Interviewer: The target is a BON domain-containing protein from Gammaproteobacteria.

Target sequence: MSTQQSTREAITDGVITAKVRAALGEDSITASYDIRVETLAGIVELSGFVGTDIVRIEALHVTEHVHGVLRVQDLLDVRSCD

Starting antibody Fv, with each chain numbered sequentially: VH: QVQLQESGPGLVKPSETLSLTCTVSGGSISNSYYEWGWIRQPPGKGLEWIGSIYHNGRAYYNPSLKSRVTISVDTSKNQFSLKMNSMTAADTAVYYCARDYSQITRGSGLVYLQYIDYWGQGTLVTVSS VL: QSALTQPPSVSGAPGQRVAISCTGSSANTGGGIRVHWYQQLPRTAPKLLIYGGSNRPSGVPDRFSGSQSGTSASLVITGLQPEDEADYFCQSYDSSTAATVFGTGTKVTVL

Here is the predicted structure of the unmutated complex.
């Protein structure tokens, strides 16, 4: 079914969102944060609060390596707890 | 009001590297909604996007130019730069720096807005022996 | 697709209406990808004219309007004025190449 219609553009934005959410939830550094994920045309926007720049950098790294992601927009807000 | 100003040599010899810097004033380069771009226009011809850079250092490039282009950002100087290797006569153009607004937003569904709201005045770069 | 297609030129008398088409593909003008327009007066940098398909930035006269449907966008100038003589470019994002793409450009001549 999908093979007769699928080519280089088989991965939809919904699938990308699900994979990014899963990848962030499986990563030990990012898993504890409620990171909002929205995808359009392979562009993934990350938003929400994270505790440190280390978490922010890891979230971007994890997201960039998900298949189908073309660009990542970093709208994460780092909230330092000291 | 944000202003963008290109600086660099107006003449480059064939095979050499073009190096341009854009100085941003009236606003911070470190803003999540903006990318910082380079566009060129050969005399009498259309606009060609070269690439853009996000404040975290992540850059995106025109696939046709990617092998010889590097864009960088220096947030401490509020500047971003273009290097383009292996210049030829075909690279003679006016080079613009630009501020790109970039966001997924909601209209009647999700939409992607990526447009240039500020342009530099442009600098002519001639590639000649 | 490497560029959005525009007519090379359009013309009209003062007070008339002109329309400029911008034809792309599902990868760059379809779905939620919006088209933007720039006006380039002679020997100047381009200026944002329309963003998001149909929105006018502050200072752009309401005789400029934009629309977008399917894989095409349109810029309409009503009440054409001599100062509207310029080059006009559409622009979008191309999801197949992850690149910003411009239209081929349209010269508007006021007769």
């Amino acid at each position: 079914m999908s093979t007769q219609q699928s080519t280089r553009e088989a991965i939809t934005d919904g699938v990308i969102t699900a994979k990014v959410r899963a990848a962030l939830g499986e990563d030990s550094i990012t898993a504890s944060y409620d990171i909002r994920v929205e995808t359009l045309a392979g562009i993934v926007e990350l938003s929400g609060f994270v505790g440190t720049d280390i978490v922010r950098i890891e979230a971007l790294h994890v997201t960039e390596h998900v298949h189908g992601v073309l660009r990542v927009q970093d709208l994460l807000d780092v909230r330092s707890c000291d | 009001q944000v202003q963008l100003q290109e600086s660099g040599p107006g003449l480059v010899k064939p095979s050499e590297t073009l190096s341009l810097t854009c100085t941003v004033s009236g606003g911070s380069i470190s803003n999540s909604y903006y990318e910082w771009g380079w566009i060129r226009q050969p005399p009498g011809k259309g606009l060609e996007w070269i690439g853009s850079i996000y404040h975290n250092g992540r850059a995106y490039y025109n696939p046709s130019l990617k092998s010889r282009v590097t864009i960088s950002v220096d947030t401490s100087k509020n500047q971003f730069s273009l290097k383009m290797n292996s210049m030829t006569a075909a690279d003679t153009a006016v080079y613009y720096c630009a501020r790109d607004y970039s966001q997924i937003t909601r209209g009647s569904g999700l939409v992607y807005l990526q447009y240039i709201d500020y342009w530099g005045q442009g600098t002519l770069v001639t590639v000649s022996s | 697709q490497s560029a959005l297609t525009q007519p090379p030129s359009v013309s009209g008398a003062p007070g008339q209406r002109v329309a400029i088409s911008c034809t792309g593909s599902s990868a760059n003008t379809g779905g939620g990808i919006r088209v933007h327009w720039y006006q380039q007066l002679p020997r100047t940098a381009p200026k944002l004219l329309i963003y998001g398909g149909s929105n006018r930035p502050s200072g752009v006269p309401d005789r400029f309007s934009g629309s977008q449907s399917g894989t095409s966008a349109s810029l309409v100038i009503t009440g054409l004025q001599p100062e509207d003589e310029a080059d006009y470019f559409c622009q979008s994002y191309d999801s197949s190449t992850a690149a910003t793409v411009f239209g081929t450009g349209t010269k508007v001549t006021v007769l």

Designer: All the structures and binding effects here are computed predictions, and none is a laboratory measurement.

Interviewer: The first step is heavy Asn56 to Gln, in CDR-H2, where the asparagine grazes target Leu60. Good idea or bad idea for binding?

Designer: Neither, really. Predicted binding holds steady. The longer amide reaches target Asp74 with a hydrogen bond, but that may only replace bonds to water. Asn56 stays.

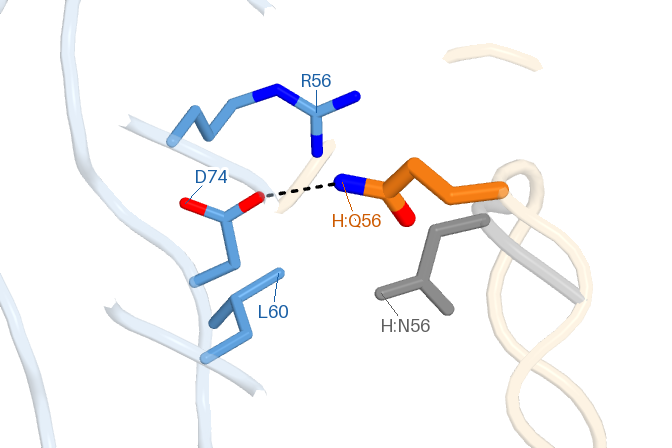
Heavy Asn56 to Gln near target Leu60 and Asp74, with the old side chain gray, the new one orange and target residues blue. Dashes in these pictures mark polar contacts in a single prediction; the text goes by what most predictions agree on, which may be fewer bonds.

Interviewer: Heavy Tyr54, also in CDR-H2, lies against target Asp74 and hydrogen-bonds to its backbone. With Tyr54 to Phe, would the antibody lose grip?

Designer: No, its predicted grip tightens, and this becomes the current lead. The ring now rests on target Gln73, while heavy Ile104 and Tyr112 gain hydrogen bonds to target Glu45 and Arg71. Dropping the hydroxyl may free the ring to settle more favorably.

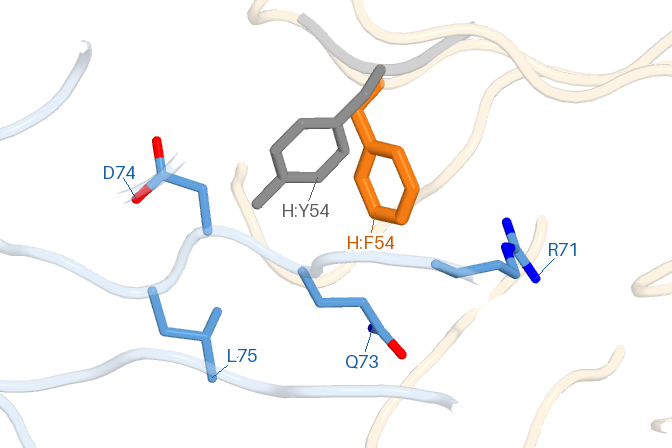
Heavy Tyr54 to Phe, with target Arg71, Gln73, Asp74 and Leu75.

Interviewer: Take heavy Phe54 to Ser, heavy Tyr112 to Gln and light Tyr93 to Ser together. Phe54 touches target Gln73, and both tyrosines contact Ile43 and Arg71. Is that predicted to improve on the current lead?

Designer: No, it is a step backward, and we drop it. The model cannot place the antibody reliably, so the new contacts are unknown. Replacing three rings with polar groups probably removes too much packing surface, though no single mutation can be blamed.

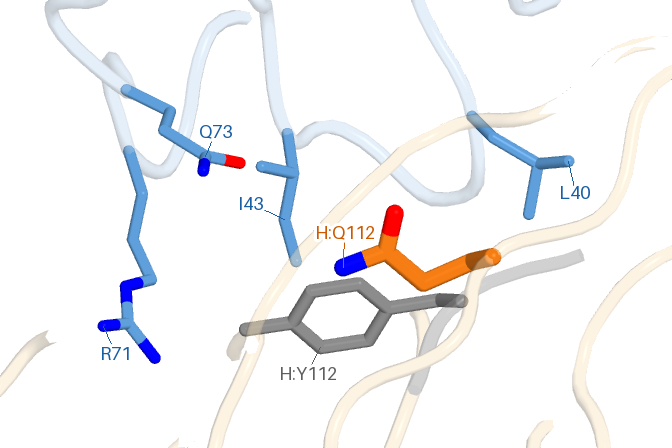
Heavy Tyr112 to Gln, with target Leu40, Ile43, Arg71 and Gln73.

Interviewer: Heavy Gln114, in CDR-H3, has no consistent contact with the target. Can Gln114 to Asn out-bind the current lead?

Designer: Yes, in the prediction it can, so it carries forward. Asn114 just brushes target Arg71. Heavy Ser32 gains a backbone hydrogen bond to target Gln73, while heavy Tyr112 loses its bond to Arg71. The shorter side chain may let the loop sit differently, but the contacts give no clear explanation.

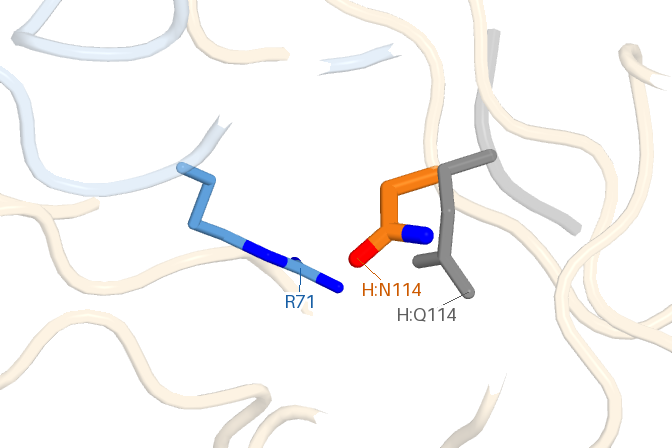
Heavy Gln114 to Asn, with target Arg71.

Interviewer: Next come heavy Leu110 to Lys and light Arg34 to Ala. The leucine, in CDR-H3, skims target Glu38, Thr39 and Leu40, and the arginine makes no steady contact. What happens to binding?

Designer: It likely goes up, and both mutations are kept. Lys110 forms a salt bridge with Glu38, hydrogen-bonds to the Thr39 backbone and lies along Leu40. Heavy Ile104 also reaches Glu38. Lysine's greasy stem and charged tip seem suited to this mixed patch. Light Ala34 makes no steady contact, but an indirect contribution remains possible.

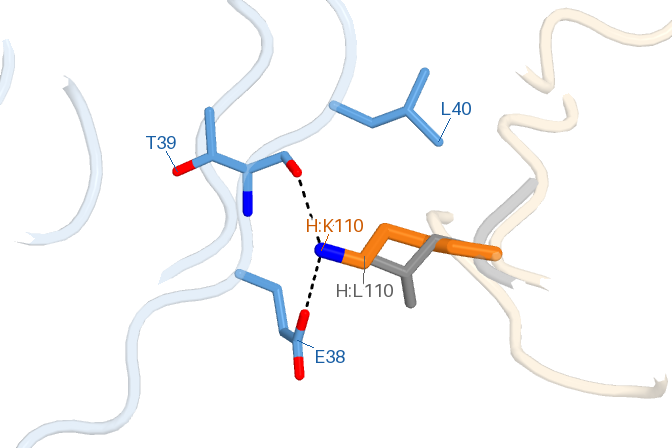
Heavy Leu110 to Lys, with target Glu38, Thr39 and Leu40.

Interviewer: Heavy Phe54 to Leu comes with heavy Val111 to Ile. The ring sits on target Gln73, and the valine grazes Leu40. Good idea or bad?

Designer: Bad idea; predicted binding drops sharply, so neither stays. Leu54 only brushes target Val72, Ile111 still grazes Leu40, and heavy Ser32 loses its bond to Gln73. A branched side chain may substitute poorly for a flat ring, although Ile111 could also disturb its loop.

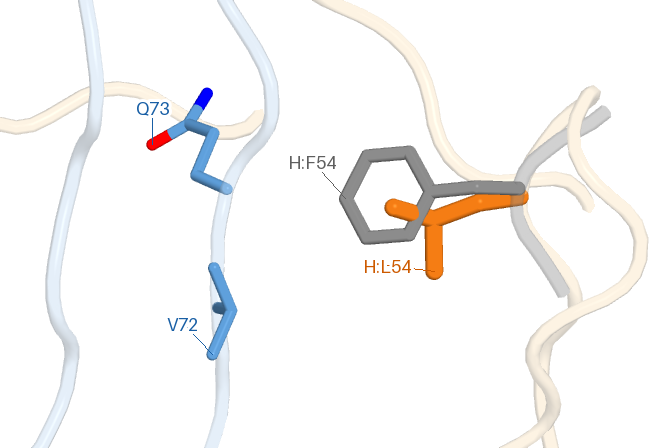
Heavy Phe54 to Leu, with target Val72 and Gln73.

Interviewer: Heavy Glu35, in CDR-H1, forms a salt bridge with target Arg71, and light Ser95, in CDR-L3, touches Ala41. Would Glu35 to Trp with Ser95 to Trp loosen the grip?

Designer: Yes, the modelled grip loosens a great deal, and the pair is discarded. Trp35 hydrogen-bonds to target Gln73, while Trp95 spreads over Arg8, Glu9 and Ala41 and bonds to Glu9. But the salt bridge is gone, and heavy Phe54 slides from Gln73 to Asp74. The new contacts probably cannot repay the lost charge pair and the altered fit.

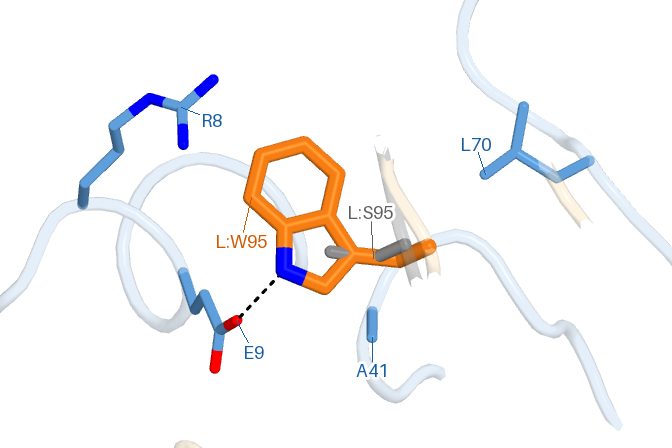
Light Ser95 to Trp, with target Arg8, Glu9, Ala41 and Leu70.

Interviewer: Heavy Ile104, in CDR-H3, nestles among target Glu38, Thr39, Leu40, Ile43 and Glu45, with its backbone bonded to Glu45. Is Ile104 to Leu a predicted improvement?

Designer: No, it is a setback, so isoleucine stays. Leucine gives up Thr39, Ile43 and the backbone bond, and heavy Ser32 lets go of Gln73. The two side chains are the same size, which suggests that isoleucine's branching close to the backbone matters.

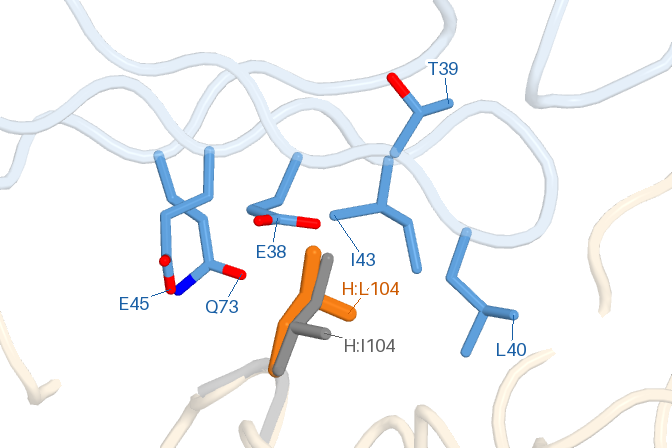
Heavy Ile104 to Leu, with target Glu38, Thr39, Leu40, Ile43 and Glu45.

Interviewer: Now pair heavy Phe54 to Ser with light Tyr93 to Phe. The first ring rests on target Gln73, the second on Ile43 and Arg71. Can this out-bind the current lead?

Designer: No, it is predicted to fall short and is set aside. Phe93 keeps both contacts, but Ser54 holds nothing steadily. Heavy Asn56 gains a bond to target Asp74, while heavy Glu35 loses its salt bridge with Arg71. The missing ring at 54 is the likelier cause, though the pairing leaves that unproven.

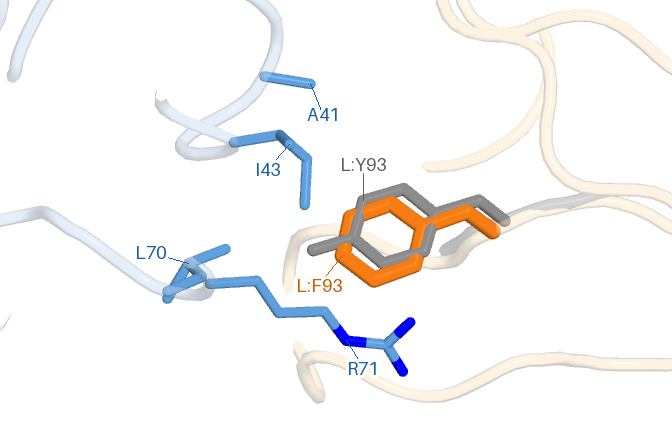
Light Tyr93 to Phe, with target Ala41, Ile43, Leu70 and Arg71.

Interviewer: Consider heavy Tyr34 to Ile, heavy Asp100 to Glu and light Thr29 to Val. All sit in CDRs, and none steadily touches the target. What does binding do?

Designer: It likely rises, and all three join the current lead. The new residues make no steady contact either, and heavy Ser102 even loses a hydrogen bond to target Gln73. The contacts don't explain the gain; better support for the loops is one possibility.

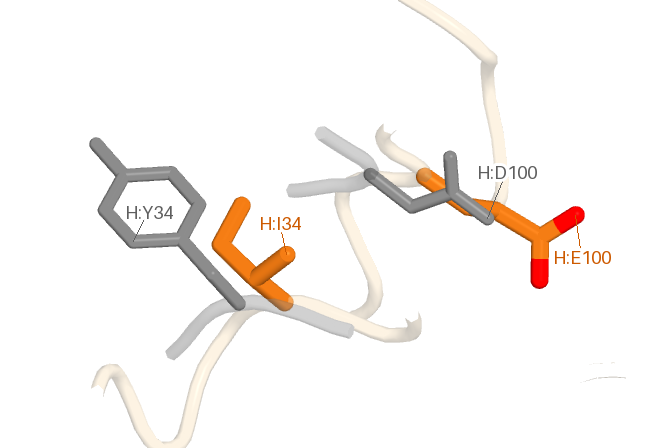
Heavy Tyr34 to Ile and Asp100 to Glu, with no target residue close enough to draw.

Interviewer: Heavy Ser32 to Arg comes with two heavy reversions, Phe54 to Tyr and Glu100 to Asp. Ser32's backbone and Phe54's ring both meet target Gln73, while Glu100 has no steady partner. Good or bad for binding?

Designer: Bad; computed binding drops, and the current lead stands. Arg32 keeps the backbone bond, engages target Leu75 and forms a salt bridge with Asp77, while Tyr54 stays on Gln73. However, heavy Ile104 loses Glu38, Thr39 and its bond to Glu45. That loss may outweigh the gains, and the reversions could mask any benefit from arginine.

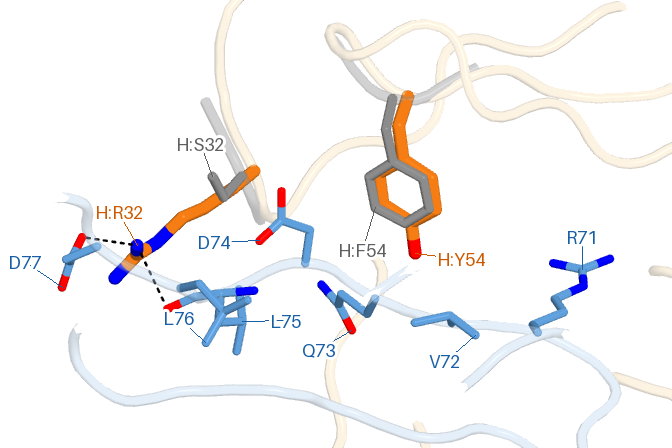
Heavy Ser32 to Arg and Phe54 to Tyr, with target Gln73, Asp74, Leu75 and Asp77.

Interviewer: Heavy Ser52 grazes target Arg71, and heavy Ser102 bonds to Gln73 through its backbone. Would Ser52 to Tyr plus Ser102 to Tyr cost any grip?

Designer: Yes, the predicted grip is far looser, so both serines stay. Tyr102 keeps the bond and adds packing against Gln73, while Tyr52 still only grazes Arg71. Meanwhile heavy Ser32 and Phe54 both leave Gln73, and heavy Ile104 leaves Glu38. The added bulk probably crowds out established contacts.

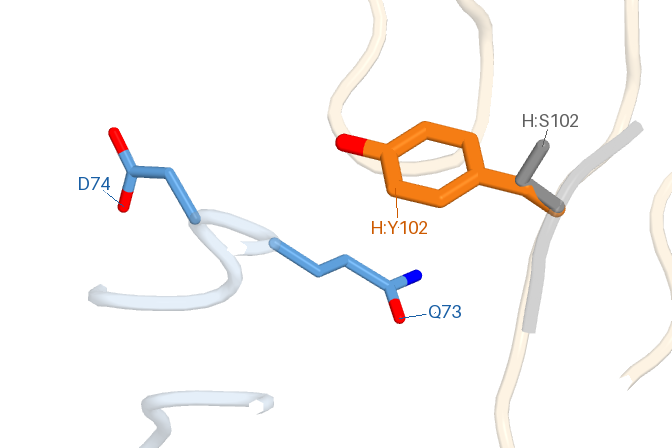
Heavy Ser102 to Tyr, with target Gln73 and Asp74.

Interviewer: Light Ser96, in CDR-L3, lightly brushes target Arg8. Is Ser96 to Arg expected to improve on the current lead?

Designer: No, they come out roughly equal, and it isn't adopted. Arg96 finds no steady partner, perhaps pointing into solvent. Light Tyr93 and Ala98 gain hydrogen bonds to target Ala41 and Arg71, without evident benefit.

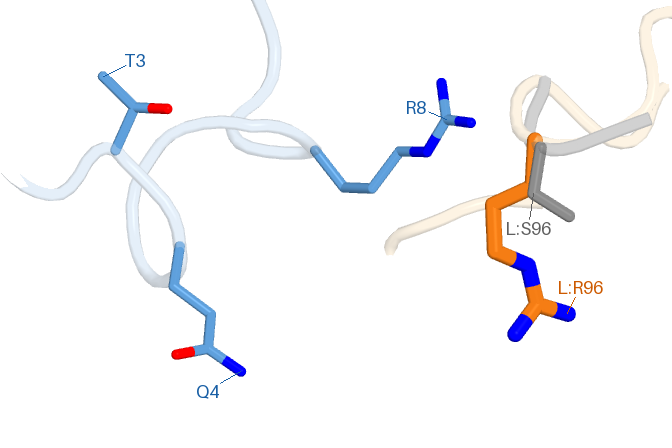
Light Ser96 to Arg, with target Thr3, Gln4 and Arg8.

Interviewer: Can light Ser96 to Ala, at that same spot beside target Arg8, out-bind the current lead?

Designer: No, the prediction is a tie, so serine stays. Alanine makes no steady contact. With both a large charged residue and a small nonpolar one tolerated, this position appears to contribute little.

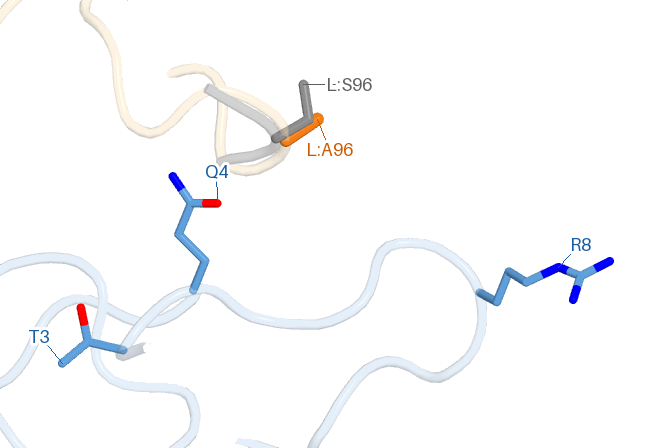
Light Ser96 to Ala, with target Thr3, Gln4 and Arg8.

Interviewer: Heavy Arg58, in CDR-H2, forms a salt bridge with target Glu64, and heavy Gln103 skims Glu45 and Gln73. What happens with Arg58 to Asn and Gln103 to Glu?

Designer: Binding likely stays put, and we keep the current lead. Asn58 loses the bridge and just brushes target Val72, Glu103 skims the same residues as before, and light Ala98 gains a backbone bond to Arg71. The bridge may be worth little, or other changes may offset its loss.

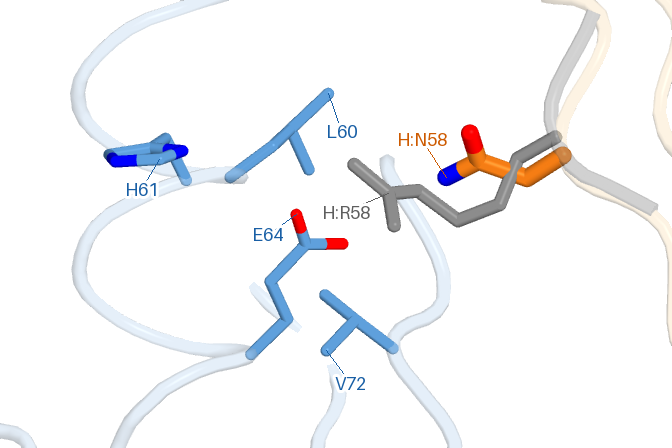
Heavy Arg58 to Asn, with target Leu60, His61, Glu64 and Val72.

Interviewer: Heavy Tyr112, in CDR-H3, now lies against target Leu40 and Ile43. Tyr112 to Phe: good idea or bad?

Designer: Bad idea; predicted binding falls, so tyrosine stays. Phenylalanine keeps Ile43 but loses Leu40. Heavy Ser102 gains a bond to target Gln73, but heavy Ser32 loses its own, and heavy Ile104 loses Glu38. The hydroxyl may help position the ring and its loop, even without a steady hydrogen bond to the target.

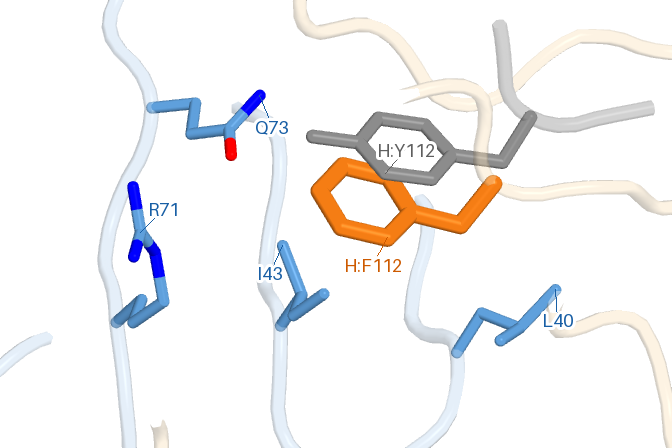
Heavy Tyr112 to Phe, with target Leu40, Ile43, Arg71 and Gln73.

Interviewer: Heavy Ile104 still sits among target Glu38, Thr39, Leu40, Ile43 and Glu45. Would Ile104 to Phe lose grip?

Designer: Yes, its modelled grip loosens, and it is dropped. The ring touches all the same residues, but the backbone bond to Glu45 disappears, as it does with leucine. Isoleucine's shape seems to allow both the packing and that bond.

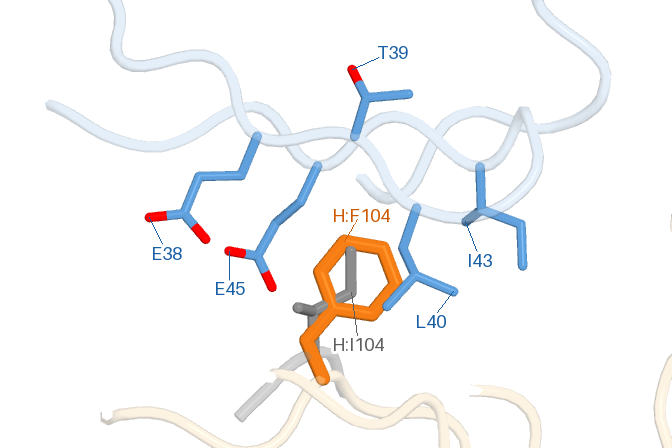
Heavy Ile104 to Phe, with target Glu38, Thr39, Leu40, Ile43 and Glu45.

Interviewer: Which design comes out best overall?

Designer: The one with heavy Ile34, Phe54, Glu100, Lys110 and Asn114, plus light Val29 and Ala34. It is predicted to bind far better than the start, with a confidently modelled interface.

Final sequence: VH: QVQLQESGPGLVKPSETLSLTCTVSGGSISNSYIEWGWIRQPPGKGLEWIGSIFHNGRAYYNPSLKSRVTISVDTSKNQFSLKMNSMTAADTAVYYCAREYSQITRGSGKVYLNYIDYWGQGTLVTVSS VL: QSALTQPPSVSGAPGQRVAISCTGSSANVGGGIAVHWYQQLPRTAPKLLIYGGSNRPSGVPDRFSGSQSGTSASLVITGLQPEDEADYFCQSYDSSTAATVFGTGTKVTVL

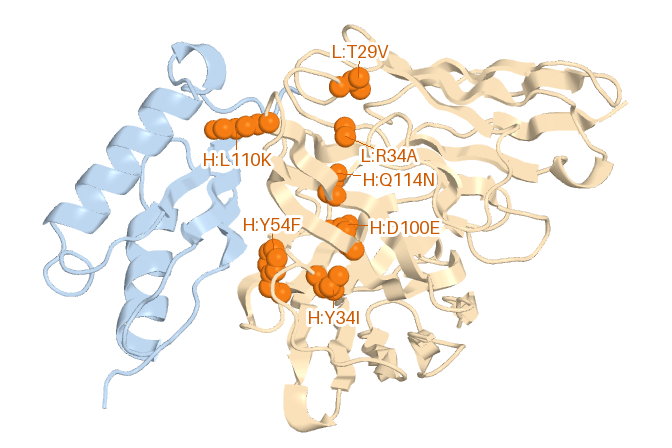
The final complex, with the target pale blue, the binder pale orange and side chains that differ from the start as orange spheres.

Interviewer: So what does this target want from a binder?

Designer: The predictions favor covering two neighboring patches. Around target Leu40 and Ile43, they favor isoleucine at heavy 104, tyrosine at heavy 112 and an aromatic ring at light 93. The adjacent Glu38 suits positive charge, supplied by heavy Lys110 and Arg106.

Along target Arg71 to Leu75, they favor an acid at heavy 35 facing Arg71, phenylalanine at heavy 54 against Gln73, and backbone bonds to Gln73 from heavy 32 and 102. Heavy Tyr33 and Tyr60 and light Ile33 and Ala98 add packing, though their importance is untested. Light 96 looks tolerant, and the heavy Arg58 salt bridge may be dispensable.

The predictions argue against stripping out the aromatic rings, reshaping heavy 104, or putting bulky rings at heavy 35 and light 95 or at heavy 52 and 102, each tried only as a pair. New contacts offer little predicted benefit when they displace the ones already holding these patches.